Antibody variants against the bacterial UPF0102 protein CRIB_1856

Our target is the bacterial UPF0102 protein CRIB_1856: MNNIQKGRAGESIALRYLINNRANILETNYRINSGEIDIIAKINEELVFIEVKSRTSIKFGYPAEAVDYRKIRKIVNTAKYYILKNNLNNVPIRFDVIEIYLNDKKINHIVNAF

Our starting binder is an antibody Fv: VH: QVQLVQSGAEVKKPGASVKVSCKASGYTFTSWIINWVRQAPGQGLEWMGEIDPGDGEVYYDEKFQGRVTMTRDTSISTAYMELSRLRSDDTAVYYCARPGPGKNMSLAYWGQGTTVTVSS VL: DIQMTQSPSFLSASVGDRVTITCRASQSVFRILAWYQQKPEKAPKRLIYKASSLDSGVPSRFSGSGSGTEFTLTISSLQPEDFATYYCQQGAEFPLTFGQGTKLEIK

Backbone model:
């Protein structure tokens, strides 16, 4: 499975997980010129911007963690645009990460990731 | 185990340049952004910019654009910050700092600081 | 640039006191906010990240709260080693910006 196929499979799994946990899905693959957010949802009265990360397996161990500041910045900027466009300035906001381990069929939902 | 060890104190005249080094150990140098932050005497903290040691890409605060250059040498796990055309108000302690795990935008590990004094 | 304003700038308190420091952002930083402690002639030490997550090794008497534009750092029972300067920092956009600092002194 190439990186594009892994990403789409991971997003489908994350979307199913969120729906099964009563999330209200507002957008998928929300794009602007300067960034992209994988899923935008409303969960328990919060507006949640979600990055989905697909991985093959936990069995290879975790590499030394790296911070992708460029991607985080793009996500935050895209969220600001969405909020302004939809007049959502007074809504509670958070950023989550959902890690999908494709071979292990495991989901790790990290609330308030950044 | 993560350590950032900076070069020693410097005394410079106005108009000169200073280059501060920051040697990293205890982690994969190319996997983590290095930030530079300074603090003038009796003042708060001022972010100057960052470098991605993996590809050398930089982002500078506009305030320092044109005077600051951030570089690295991956063979010795060392980041550098050079500030040119020094003025007396560049007198400060200069820190290098690195983010922590968990993909946050804050600085978990700090060098010991390098005092740069600019005097005529 | 996002301006970060701390309140108060200076605080005198006794050992055992409950202390609260506030930080206000000029625009929303969501929860992308950190708190640092700095003692004289030392580098800053991160205490809190993501508004409320306690850094490893930081005593549980420290806590953070808030989102959007208003944030607090609370020390529930002040200890002698807590006398320092405290800074908030937003990471929501470049340039990263810090509050002006709150100097906490022993009464």
């Amino acid at each position: 499975m190439n990186n594009i196929q892994k990403g789409r499979a991971g997003e489908s799994i994350a979307l199913r997980y969120l729906i099964n946990n009563r999330a209200n899905i507002l957008e998928t693959n929300y794009r602007i010129n300067s960034g992209e957010i994988d899923i935008i949802a409303k969960i328990n009265e919060e507006l949640v911007f979600i990055e989905v990360k697909s991985r093959t397996s936990i069995k290879f161990g975790y590499p030394a963690e790296a911070v992708d500041y460029r991607k985080i910045r793009k996500i935050v900027n895209t969220a600001k645009y969405y909020i302004l466009k939809n007049n959502l300035n007074n809504v509670p906001i958070r950023f989550d990460v959902i890690e999908i381990y494709l071979n292990d069929k495991k989901i790790n939902h990290i609330v308030n990731a950044f | 185990q993560v350590q950032l060890v900076q070069s020693g104190a410097e005394v410079k005249k106005p108009g000169a340049s200073v280059k501060v080094s920051c040697k990293a150990s205890g982690y994969t140098f190319t996997s983590w952004i290095i930030n530079w932050v300074r603090q003038a005497p009796g003042q708060g903290l001022e972010w100057m910019g960052e470098i991605d040691p993996g590809d050398g890409e930089v982002y500078y605060d506009e305030k320092f654009q044109g005077r600051v250059t951030m570089t690295r040498d991956t063979s010795i796990s060392t980041a550098y910050m050079e500030l040119s055309r020094l003025r007396s108000d560049d007198t400060a302690v200069y820190y290098c700092a690195r983010p922590g795990p968990g993909k946050n935008m804050s600085l978990a590990y700090w060098g010991q600081g390098t005092t740069v004094t600019v005097s005529s | 640039d996002i301006q970060m304003t701390q309140s108060p700038s200076f605080l005198s308190a006794s050992v055992g006191d409950r202390v609260t420091i506030t930080c206000r952002a000029s625009q929303s930083v969501f929860r992308i906010l950190a708190w640092y402690q700095q003692k004289p002639e030392k580098a800053p030490k991160r205490l809190i990240y993501k508004a409320s997550s306690l850094d490893s090794g930081v005593p549980s008497r420290f806590s953070g709260s808030g989102s959007g534009t208003e944030f607090t750092l609370t020390i529930s029972s002040l200890q002698p080693e807590d006398f320092a300067t405290y800074y908030c920092q937003q990471g929501a956009e470049f340039p990263l910006t810090f509050g002006q600092g709150t100097k906490l002194e022993i009464k």

Let's look at the site. Its helical part presents Y69, R70, I72, R73, V76, K80 and I83. Strands contribute K53, R55, I93, F95, V97, E99 and I110, and loops add P63, A66, V67, N112, A113 and F114. Target residues go without a prefix, while H: and L: mark the antibody's heavy and light chains, each numbered sequentially. Nothing here is measured: every structure and outcome is a computed prediction. Each step makes one substitution in the running best and is judged against it.

1. We begin in CDR-H1 with H:W32->H, where the tryptophan rests against E65. This variant is predicted to be strongly affinity-enhancing and becomes the running best. The histidine hydrogen-bonds to Y69, and H:S31 gains a backbone-to-backbone hydrogen bond with V67, although H:D52 loses its packing against R70. The smaller, polar ring probably lets the loop settle against the target.

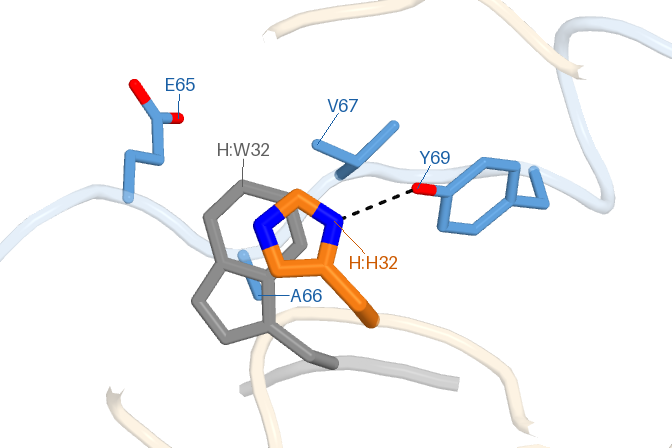
H:W32->H, with the old side chain gray, the new one orange, and target residues E65, A66, V67 and Y69 blue. Dashes in these pictures mark polar contacts in a single prediction; the text follows the consensus of the predictions, so the two can differ.

2. In CDR-L3, L:E93->Q replaces a glutamate that forms a salt bridge with K80. The substitution neither helps nor hurts predicted binding, so we keep the glutamate. Glutamine hydrogen-bonds to the same lysine, suggesting that a neutral polar partner is enough.

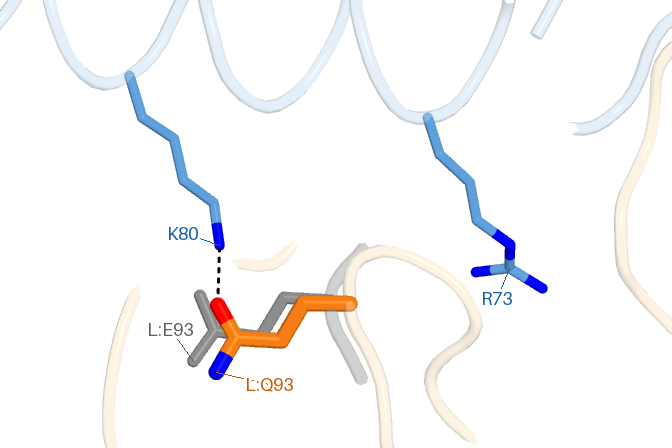
L:E93->Q beside R73 and K80.

3. Now take L:F30->N in CDR-L1, where the phenylalanine lies against V76, K80, I83, I93 and F95. With asparagine, the antibody likely ranks far below the running best as a binder. It cannot be placed reliably on the target, so we have no new contacts to read. Presumably a small amide cannot cover this largely hydrophobic patch.

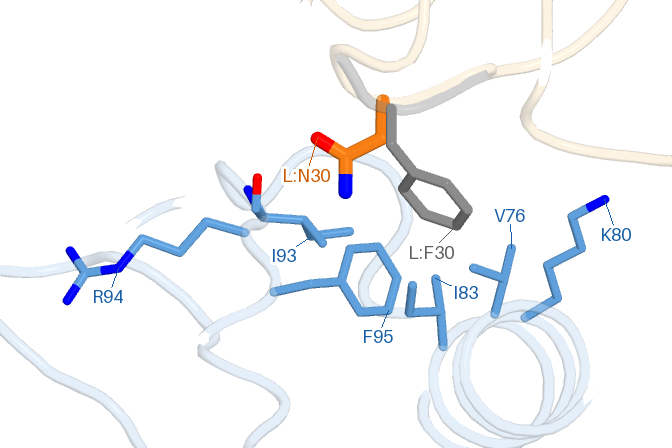
L:F30->N laid onto the earlier design's pose, with V76, K80, I83, I93, R94 and F95.

4. Over in CDR-H3, H:M105->W changes a methionine that nestles against Y69 and I72. This variant is predicted to be sharply affinity-lowering. Its binding geometry is uncertain, but a rigid indole may simply not fit where the flexible methionine does.

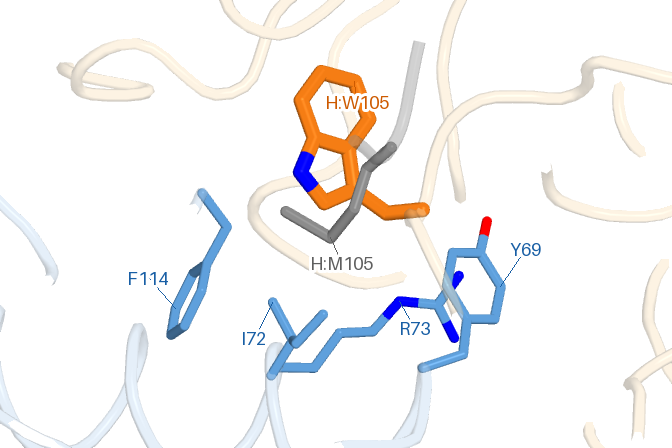
H:M105->W with Y69, I72, R73 and F114.

5. H:M105->Y offers Y69 and I72 a tyrosine in place of that same methionine. This badly hurts computed binding, and methionine stays. The tyrosine touches both residues and hydrogen-bonds to the Y69 backbone, but H:K103 loses contact with I72 and V97. Taken together, the two substitutions suggest that an aromatic ring here crowds the loop.

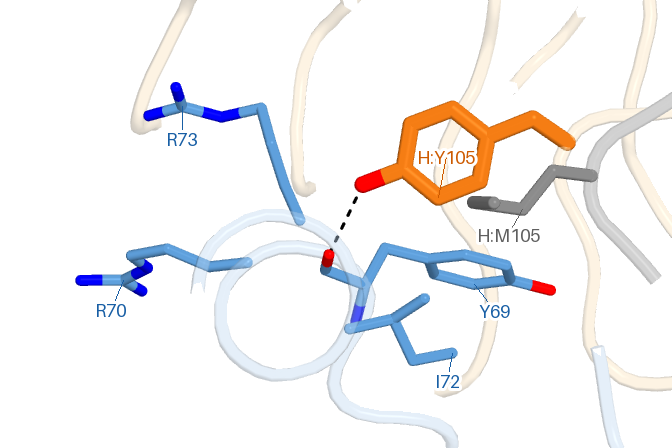
H:M105->Y with Y69, R70, I72 and R73.

6. In the same loop, H:P99->W replaces a proline that sits against Y69. We expect this binder to rank far below the running best. Tryptophan still meets Y69, and H:K103 trades V97 for V67, but both CDR-H1 hydrogen bonds from step 1 disappear. The added bulk seems to disturb the neighbouring loop.

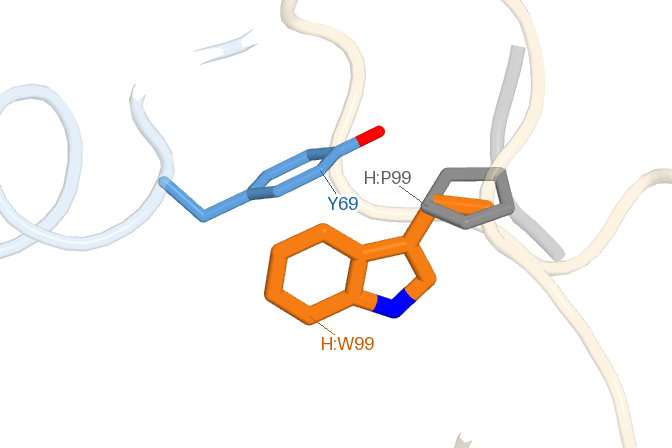
H:P99->W next to Y69.

7. H:E50->D shortens a CDR-H2 side chain that makes a salt bridge with R73. The prediction marks this variant as affinity-lowering. Aspartate loses the bridge and only grazes Y69. H:H32 switches its hydrogen bond from Y69 to E65, H:S31 lets go of V67, and L:F94 picks up Y69. Since the charge is unchanged, reach is probably what matters.

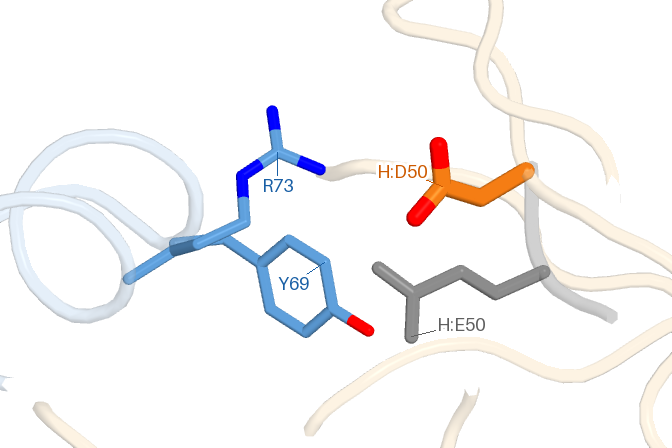
H:E50->D with Y69 and R73.

8. Back in CDR-L1, L:R31->L replaces an arginine that, in the running best, just brushes I93 and N112. Modelled binding suffers greatly, and no dependable pose emerges. Those faint contacts do not explain so large an effect.

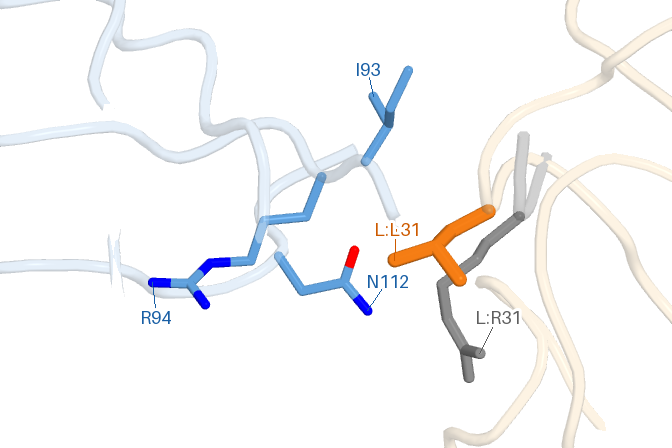
L:R31->L near I93, R94 and N112.

9. H:H32->Y revisits the histidine that hydrogen-bonds to Y69. With tyrosine, the binder likely ranks alongside the running best, and we keep histidine. Tyrosine only skims Y69, and the backbone bond between H:S31 and V67 goes. So the gain in step 1 may owe more to removing tryptophan than to those particular hydrogen bonds.

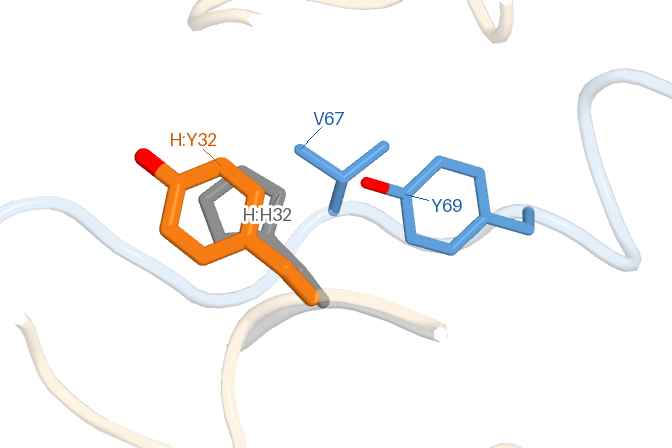
H:H32->Y with V67 and Y69.

10. In CDR-L3, L:A92->D puts a carboxylate where alanine lightly touches V76. This variant is computed to be strongly affinity-lowering. We get no trustworthy structure, but one plausible cost is burying a charge against a hydrophobic side chain with little room to spare.

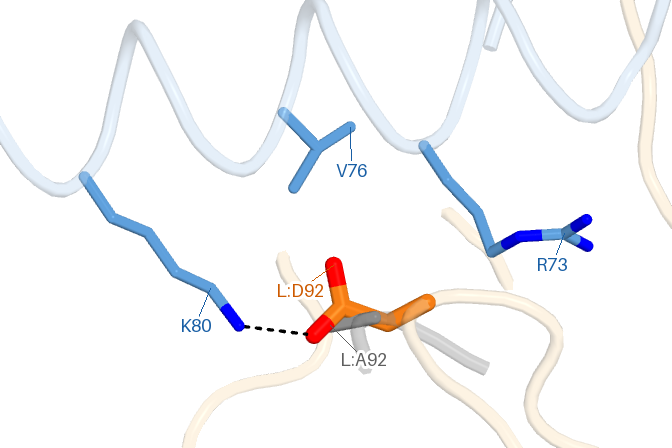
L:A92->D with R73, V76 and K80.

11. Two residues along, L:F94->L changes a phenylalanine that leans on R73. The substitution helps predicted binding, and we carry it forward. Leucine keeps the R73 contact, while H:S31 gains a hydrogen bond to the A64 backbone. The smaller side chain may fit more comfortably along the arginine, though the contacts leave the reason open.

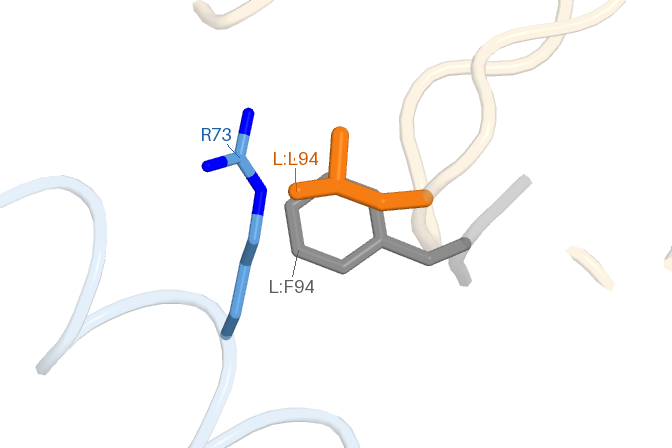
L:F94->L next to R73.

12. H:I33->W enlarges a CDR-H1 residue that packs against Y69. The binder is expected to rank level with the running best, so isoleucine stays. Tryptophan reaches both Y69 and R70, but H:E57 loses its packing on R70 and H:S31 its bond to A64. The gains and losses may cancel.

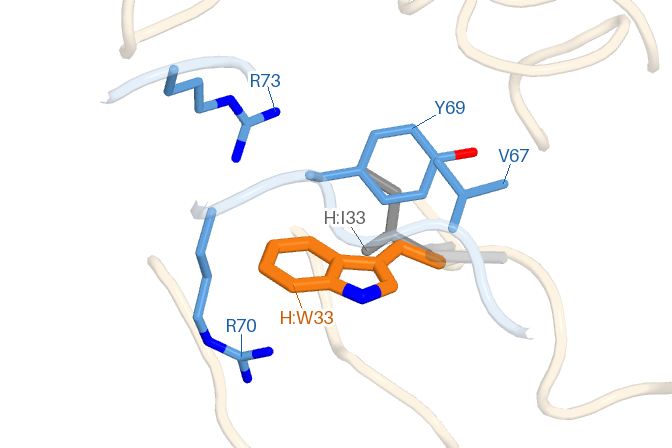
H:I33->W with V67, Y69, R70 and R73.

13. Consider H:K103->Y in CDR-H3. The lysine touches I72, V97 and F114, with its positive charge close to that of K53. This variant is predicted to be affinity-enhancing and becomes the running best. Tyrosine keeps that packing, extends it to K53, E99, I110 and A113, and hydrogen-bonds to R55 and E99, although H:S31 loses its bond to A64. It probably both relieves repulsion and fills the pocket more completely.

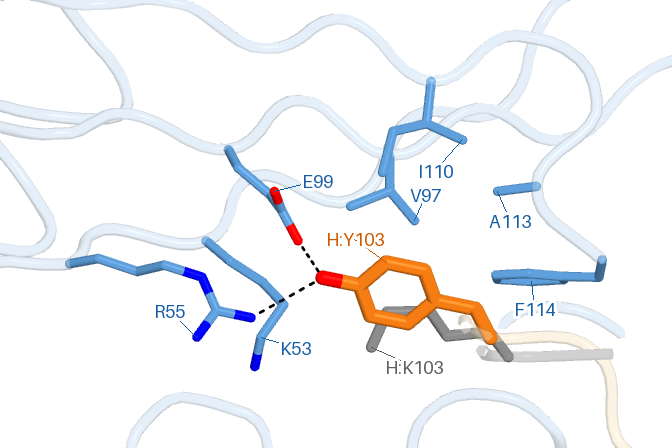
H:K103->Y among K53, R55, V97, E99, I110, A113 and F114.

14. H:Y103->L exchanges that tyrosine, with its broad packing and its bonds to R55 and E99, for an aliphatic residue. This hurts modelled binding, so we retain tyrosine. Leucine reaches only I72, V97 and F114. Elsewhere, H:M105 loses R73 and L:R31 gains a hydrogen bond to N112. Leucine is also uncharged, so tyrosine's advantage over it likely comes from the ring and hydroxyl.

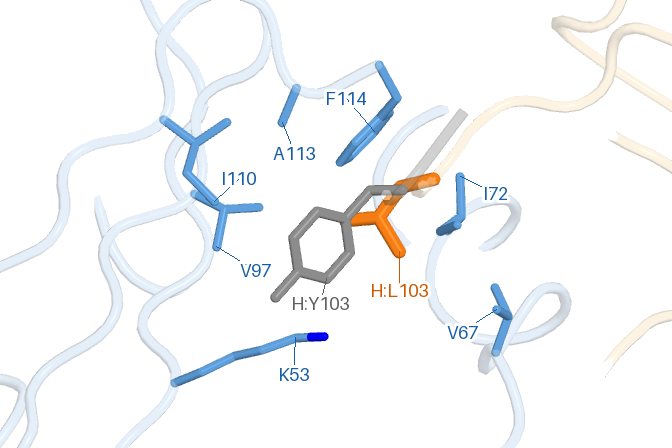
H:Y103->L among K53, V67, I72, V97, I110, A113 and F114.

15. In CDR-H2, H:G54->K adds a side chain where glycine has no lasting contact with the target. With lysine, the binder likely ranks about even with the running best, and glycine stays. The lysine just brushes A66, while H:N104 gains hydrogen bonds to the backbones of A113 and F114 and packs against F114. Notice that extra contacts need not mean better predicted binding.

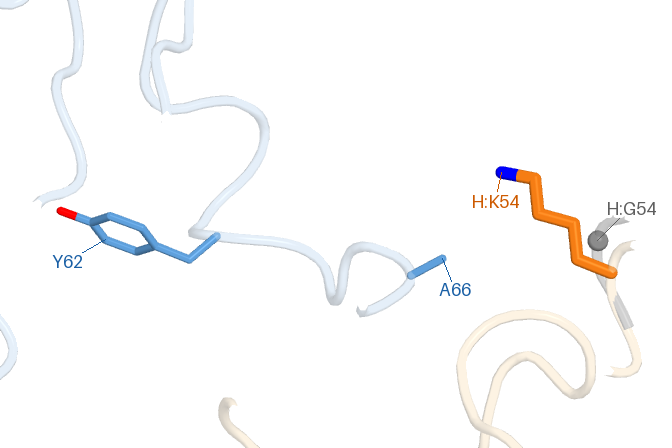
H:G54->K near Y62 and A66.

16. L:I32->W replaces a CDR-L1 isoleucine lying against V76 and F114. This variant is predicted to be severely affinity-lowering, and we keep isoleucine. Tryptophan holds both contacts and adds F95, but H:Y103 loses its hydrogen bond to E99 and its contact with I110. The larger ring may keep that tyrosine from seating fully.

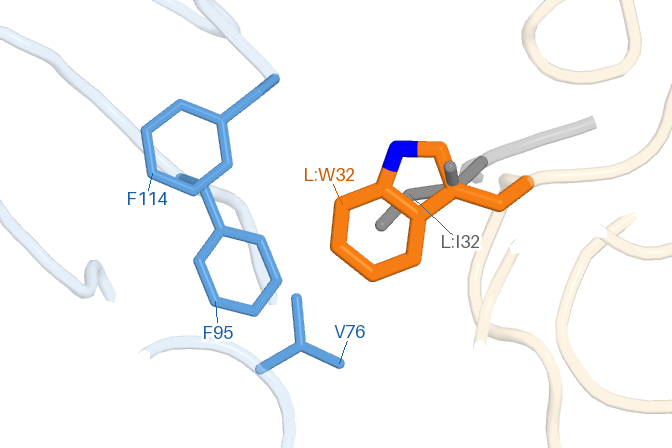
L:I32->W with V76, F95 and F114.

The best design overall carries H:W32->H/H:K103->Y/L:F94->L. Its interface is modelled with confidence, and it is predicted to bind far better than the start.

Here is its sequence: VH: QVQLVQSGAEVKKPGASVKVSCKASGYTFTSHIINWVRQAPGQGLEWMGEIDPGDGEVYYDEKFQGRVTMTRDTSISTAYMELSRLRSDDTAVYYCARPGPGYNMSLAYWGQGTTVTVSS VL: DIQMTQSPSFLSASVGDRVTITCRASQSVFRILAWYQQKPEKAPKRLIYKASSLDSGVPSRFSGSGSGTEFTLTISSLQPEDFATYYCQQGAELPLTFGQGTKLEIK

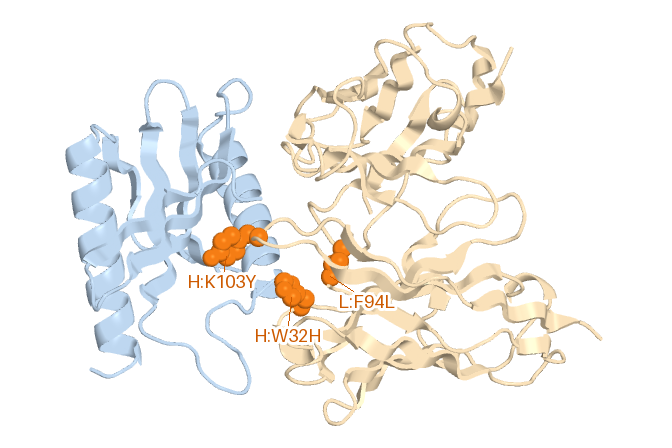
The whole final complex, with the target pale blue, the binder pale orange, and the side chains of H:W32->H/H:K103->Y/L:F94->L as orange spheres.

So what does this target want? The predictions favor tyrosine at H:103, with a ring to pack among I72, V97, I110 and F114 and a hydroxyl for R55 and E99. They favor a hydrophobic cover such as L:F30 over the patch around V76, I83 and F95. Nearby, they prefer nonpolar side chains of modest size: H:P99 and H:M105 against Y69, L:I32 and L:A92 by V76, and L:L94 along R73. At H:32, histidine does far better than tryptophan, and tyrosine serves about as well as histidine.

The basic residues of the helical region meet acidic partners. R73 is better served by the reach of glutamate at H:50 than by aspartate, while K80 accepts either glutamate or glutamine at L:93. H:D52, H:D55 and H:E57 pair with R70, though no step tests them.

Finally, the predictions argue against tryptophan at H:32, H:99 or L:32, tryptophan or tyrosine at H:105, lysine at H:103 beside K53, asparagine at L:30, aspartate at L:92, and leucine in place of L:R31. They favor added bulk only where it fills space without unseating the neighbours.